Designing a minibinder against a DUF6922 protein

The target is a DUF6922 domain-containing protein from the Parcubacteria group.

Target sequence: METQEILKKRSLFWDVGKLDVEKNARFIMERILNFGDVEDFRWARDIYGSDKLKESLLSSRTLNDRSLLFWCNYFKLDKDQCLKTQSSRKQSAFWKR

Starting binder sequence: SKKEKRKELIEKILDFVDESSGKKISPELRKAIIDLLLNFYGDPFGDEMMHFMLNFFVKFGIEEKGMSDEEIKETIKNHFDFIIENEN

A model of the two together, with the target as the first chain:
């Protein structure tokens, strides 16, 4: 899948106009980790690399809990680090209820 | 029954994966996935999460990782266990 096709996908980027692969890298990666399918993930891995995806995952404040846990386990990241990220989000998630 | 409806959902997802992937899952793997999910995960996650995880592990595991049937089954089990254990 080509970059132009992914960046125009409304299932991922319904609320934005133009995206730059470099300037908006963090936003793009977080959207794909949260809402992307298998091919979106393959594209992001090829473009950004696994290390940047891991960094985005662990520092994200916008991933839902199941996406966070899925990717943490997939990347075989430290469970304590993943749970710390999840816990930090839940402290600020007082508004979700 | 809820178990019969659950089996129908899993079968529909696996049919979709077969149609959308470059490889068909073996009949043995298909049976193993159904048995695992019915026996181990009686409660539904929700259609979207089930669809994502099955599509990801079967398609990605076969097409990119070259995983054996047993490896795919254990990977699915491992991920569902991890999410259930740590979701809260």
């Amino acid at each position: 899948m080509e970059t132009q096709e992914i960046l125009k996908k409304r299932s991922l980027f319904w609320d934005v106009g133009k995206l730059d692969v470099e300037k908006n890298a963090r936003f793009i990666m977080e959207r794909i980790l949260n809402f992307g399918d298998v091919e979106d993930f393959r594209w992001a891995r090829d473009i950004y690399g696994s290390d940047k995806l891991k960094e985005s995952l662990l520092s994200s404040r916008t991933l839902n809990d199941r996406s966070l846990l899925f990717w943490c386990n997939y990347f075989k990241l430290d469970k304590d680090q993943c749970l710390k990220t999840q816990s930090s989000r839940k402290q600020s998630a007082f508004w979700k209820r | 029954s809820k178990k019969e409806k659950r089996k129908e959902l899993i079968e529909k997802i696996l049919d979709f994966v077969d149609e959308s992937s470059g490889k068909k899952i073996s009949p043995e793997l298909r049976k193993a996935i159904i048995d695992l999910l019915l026996n181990f995960y009686g409660d539904p996650f929700g259609d979207e999460m089930m669809h994502f995880m099955l599509n990801f592990f079967v398609k990605f595991g076969i097409e990119e990782k070259g995983m054996s049937d047993e490896e795919i089954k254990e990977t699915i089990k491992n991920h569902f266990d991890f999410i259930i254990e740590n979701e809260n």

Every structure described here, and every gain, loss or lack of change, is a computational estimate rather than a measurement.

What does the binder mutation N55L do, given that N55 only grazes the target's V38? It is predicted to diminish binding, so the starting design remains the incumbent, the best so far. Leucine also only grazes V38, while a few contacts shift elsewhere. It probably gives up a polar group without burying much in return.

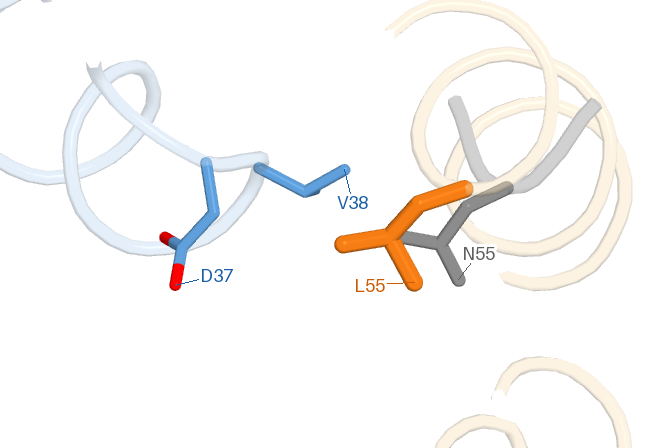
The binder mutation N55L is shown near target D37 and V38, with the old side chain gray, the new one orange and target residues blue. Throughout, dashed lines are the polar contacts of just the one model drawn; the discussion ignores those that don't recur across predictions.

The binder's H79 rests against target F70 and N73. How does H79L fare? The modelled interface deteriorates sharply, and the binder cannot be placed reliably. Histidine's flat ring and polar nitrogens may suit these aromatic and polar neighbours in a way leucine cannot.

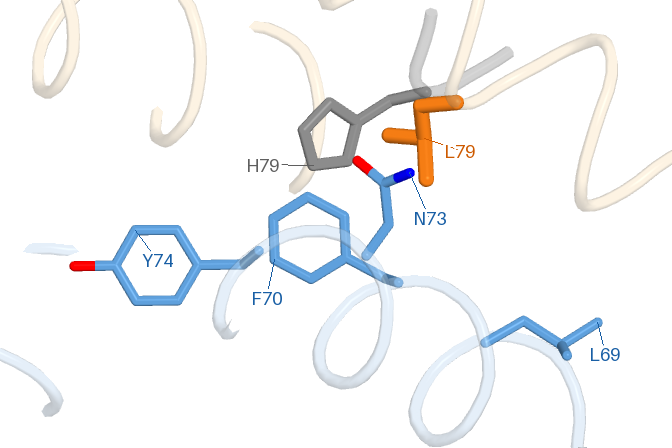
H79L is shown with target L69, F70, N73 and Y74.

What if F52L and F56Y are made together? Binder F52 touches target F70, while binder F56 nestles among target V38, F41, F70, W71 and Y74. This variant is predicted to bind much more weakly, with no dependable bound structure. Losing a ring at 52 or pushing a hydroxyl into the hydrophobic patch at 56 could each be responsible.

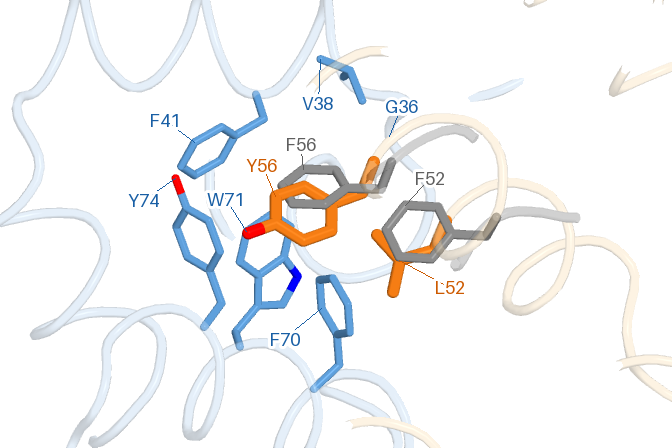
F52L and F56Y are shown with target residues including V38, F41, F70, W71 and Y74.

Binder M53 also leans on target F70. What comes of M53W? Predicted binding falls steeply, and the variant's placement is uncertain. A rigid, bulky indole plausibly cannot fit where flexible methionine does.

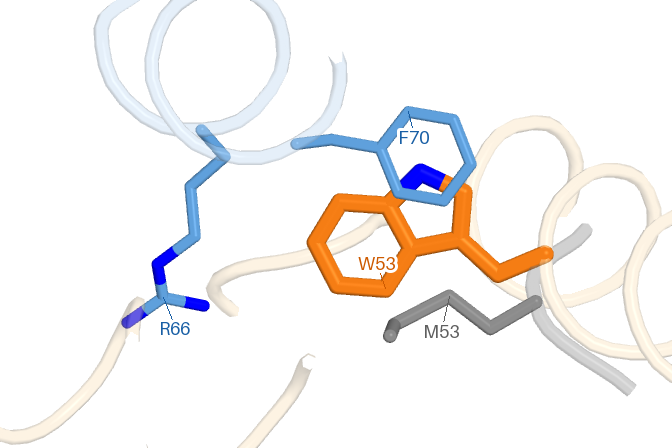
M53W is shown with target R66 and F70.

How does the single mutation F52I affect the binder, whose F52 ring lies against target F70? It is predicted to weaken binding greatly, leaving no trustworthy contacts to inspect. Hydrophobicity alone seems insufficient here, and the ring's reach or shape probably matters.

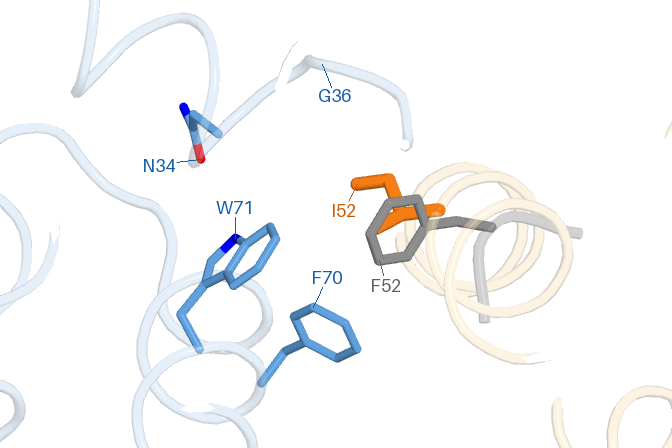
F52I is shown with target N34, G36, F70 and W71.

Binder E64 forms salt bridges with target R42 and R45. What happens with E64Q, which keeps the size but removes the charge? The modelled interface deteriorates severely, and no clear binding arrangement emerges. The likely cause is lost attraction to the arginines.

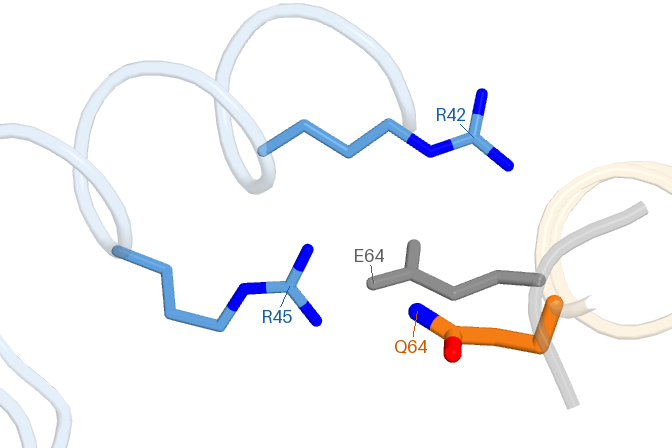
E64Q is shown with target R42 and R45, with the variant laid onto the earlier design's pose.

What about G46S in a binder loop, together with I84L in helix 4, when neither original residue steadily touches the target? The pair is predicted to boost binding, and this variant becomes the incumbent. Both new residues brush target R66, while binder I83 gains contact with R66 and binder H79 with target Y74. The binder may settle a little differently, but neither mutation can be credited alone.

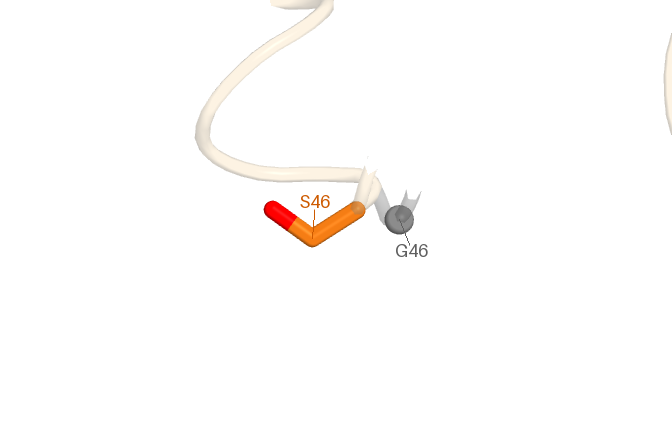
G46S is shown, with no target residue close enough to be drawn.

Suppose this incumbent receives N55D and I83F, where binder N55 skims target V38 and binder I83 fits against target R66, L69 and F70. Which way does the prediction move? The variant is predicted to bind far more weakly, and its position on the target is unresolved. Phenylalanine may crowd the site, or aspartate may be repelled by target D37; the effects cannot be separated.

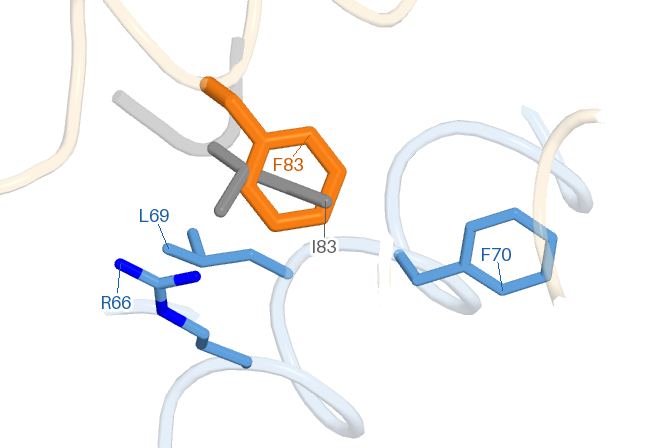
I83F is shown with target R66, L69 and F70.

Binder E87 makes a salt bridge with target R66. What does the shorter side chain of E87D do? It is predicted to weaken binding. The bridge disappears and D87 lies near the target's negatively charged D65, suggesting that glutamate's extra length delivers the charge to a suitable partner.

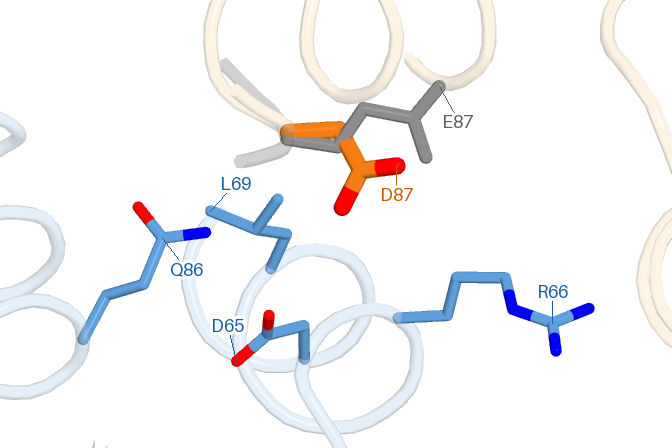
E87D is shown with target D65, R66, L69 and Q86.

And P44D, at a binder loop residue whose backbone hydrogen-bonds to target R66? Predicted binding is essentially unchanged, and the incumbent keeps its proline. Aspartate makes the same backbone bond, which may be why the swap matters little.

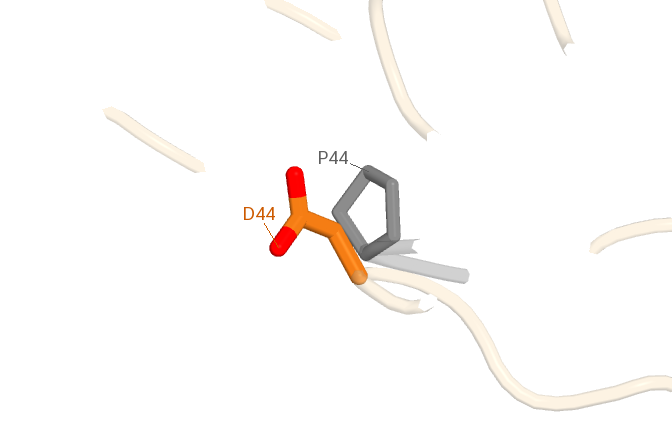
P44D is shown, with no target residue near enough to appear.

Binder I83 sits against target R66, L69 and F70. What follows from I83L, which moves the side chain's branch point? The mutation is predicted to diminish binding greatly, and no reliable complex results. Since leucine and isoleucine are the same size, this site appears to select for shape.

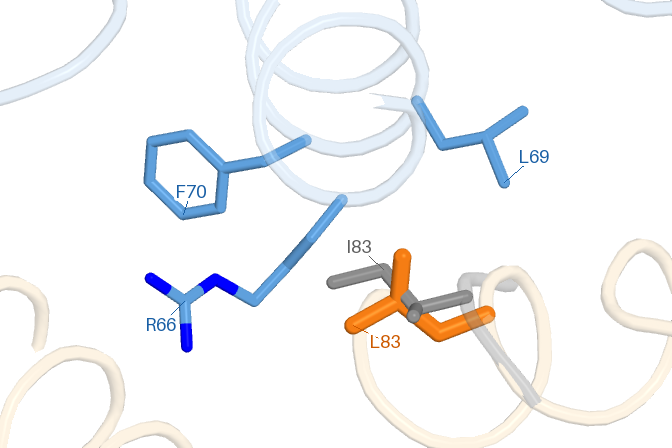
I83L is shown with target R66, L69 and F70.

How do F56W and L84E fare together, with binder F56 in the hydrophobic patch around target F41 and W71, and binder L84 just reaching target R66? The modelled interface deteriorates badly, leaving the new contacts unknown. Tryptophan may be too large for the patch, although the glutamate could also contribute.

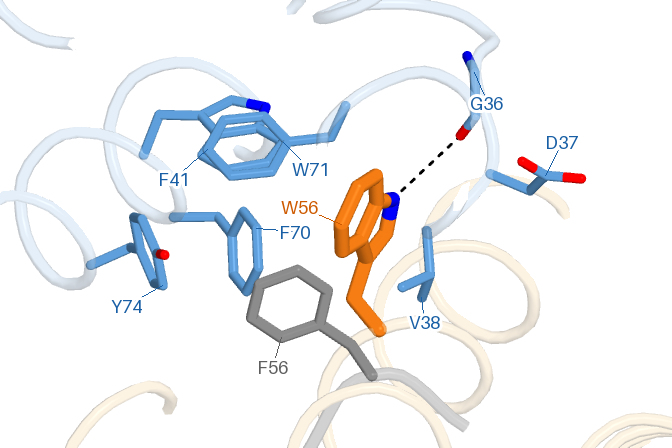
F56W is shown with target residues including V38, F41, F70, W71 and Y74.

Binder F60 lies across target F41, R42, R45 and Y74. What happens when F60E trades its ring for a charge? The variant is predicted to bind more tightly and takes over as incumbent. E60 still rests against Y74 and now hydrogen-bonds to it. A carboxylate probably suits a site lined with arginines and a tyrosine hydroxyl.

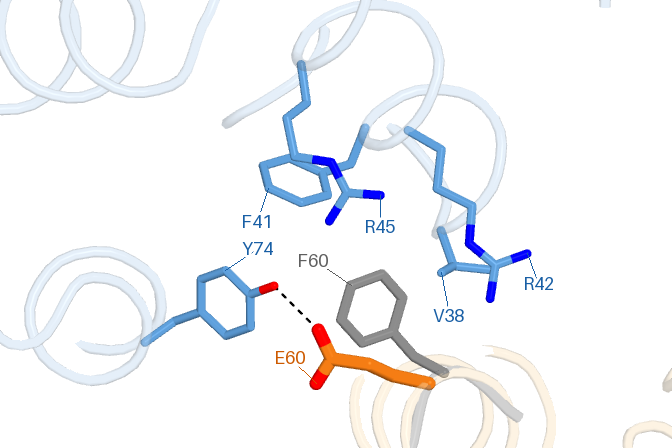
F60E is shown with target V38, F41, R42, R45 and Y74.

In this incumbent, binder F57 contacts target F70 and Y74. What does F57L bring? It is predicted to strengthen binding and is carried forward. L57 keeps only the contact with F70, so the contacts do not explain the gain; perhaps the smaller side chain lets its neighbours fit better.

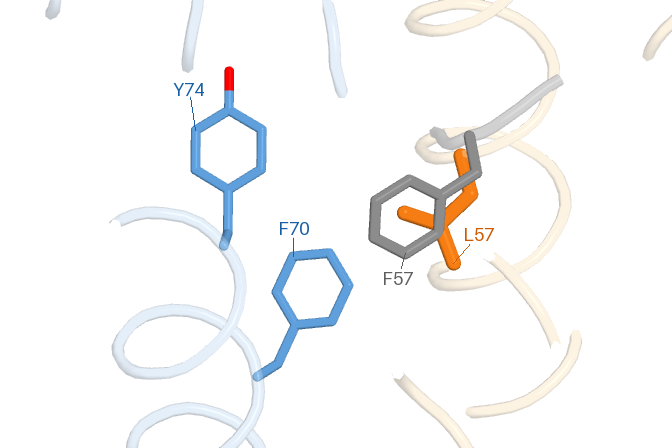
F57L is shown with target F70 and Y74.

What of F82I, where the binder's ring covers target L69 and N73? This variant is predicted to bind more weakly and is set aside. I82 touches the same residues, and binder E60 gains a salt bridge with target R45, so the contacts offer no clear reason. Isoleucine may simply cover less surface.

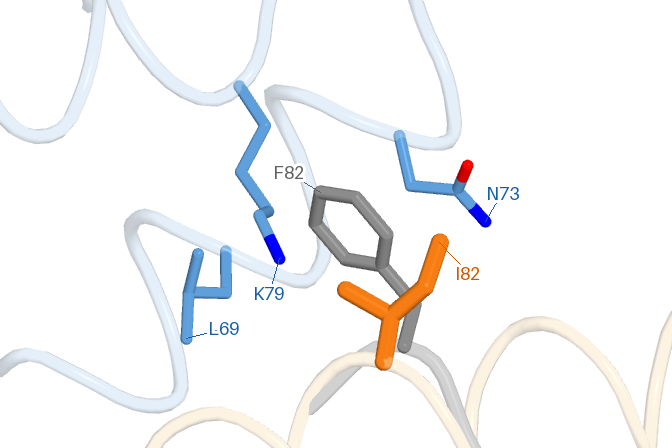
F82I is shown with target L69, N73 and K79.

Binder F45 rests on target R66, and binder F56 on target V38, F41, F70, W71 and Y74. What results from F45Y with F56I? The pair is predicted to weaken binding substantially, and the incumbent stands. Both positions keep their partners, and binder F52, N55 and E60 add contacts with target G36, V38 and R45 respectively, which leaves the loss unexplained. Isoleucine may fill the aromatic patch poorly, but F45Y could share the blame.

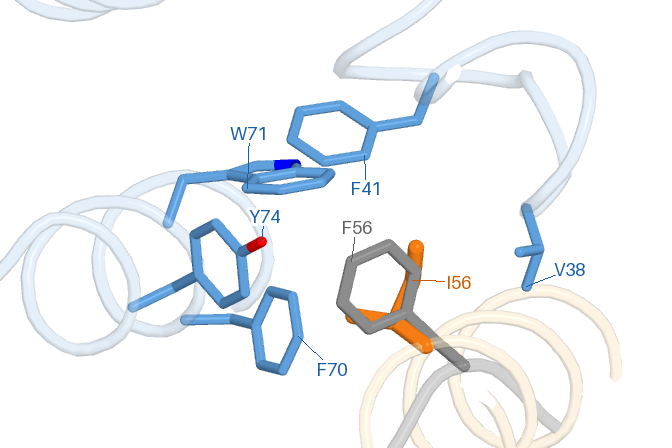
F56I is shown with target V38, F41, F70, W71 and Y74.

The best design overall carries G46S, F57L, F60E and I84L. It is predicted to bind much more tightly than the start, and its interface is modelled with confidence.

Its sequence is: SKKEKRKELIEKILDFVDESSGKKISPELRKAIIDLLLNFYGDPFSDEMMHFMLNFLVKEGIEEKGMSDEEIKETIKNHFDFILENEN

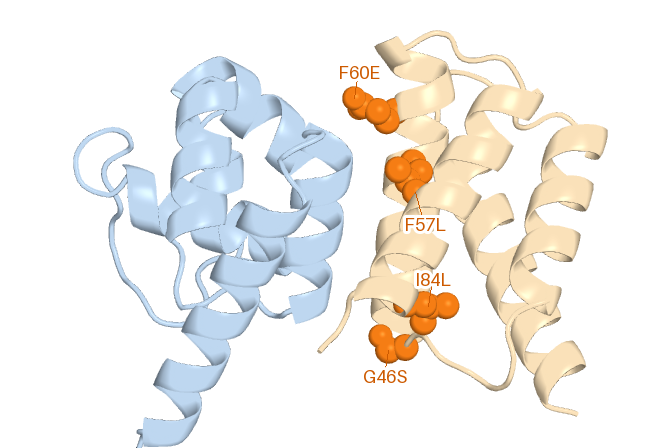
The whole final complex is shown with the target pale blue, the binder pale orange and the side chains that differ from the start as orange spheres.

What, then, does this target want from a binder? The predictions favor a closely fitted, largely hydrophobic core around target F70, supplied by binder F52, M53, F56, L57, H79 and I83, with F82 alongside on target L69 and N73. They prefer phenylalanine to isoleucine at 52 and 82, methionine to tryptophan at 53, leucine to phenylalanine at 57, and isoleucine to leucine at 83. At 79 they favor histidine, which in the best design also hydrogen-bonds to target N73. Phenylalanine looks the safest choice at 56, although it is only ever changed alongside another residue.

Around that core, the predictions favor glutamates facing the target's arginines: binder E60 and E63 with R42, E64 with R45, and E87 with R66. Binder S46 and L84 are favored as a pair, while position 44 bonds through its backbone and accepts proline or aspartate. The changes to avoid, by these estimates, are neutralizing E64, shortening E87, replacing N55 with leucine (the asparagine hydrogen-bonds to target D37 in the best design), and treating the core's hydrophobic side chains as interchangeable.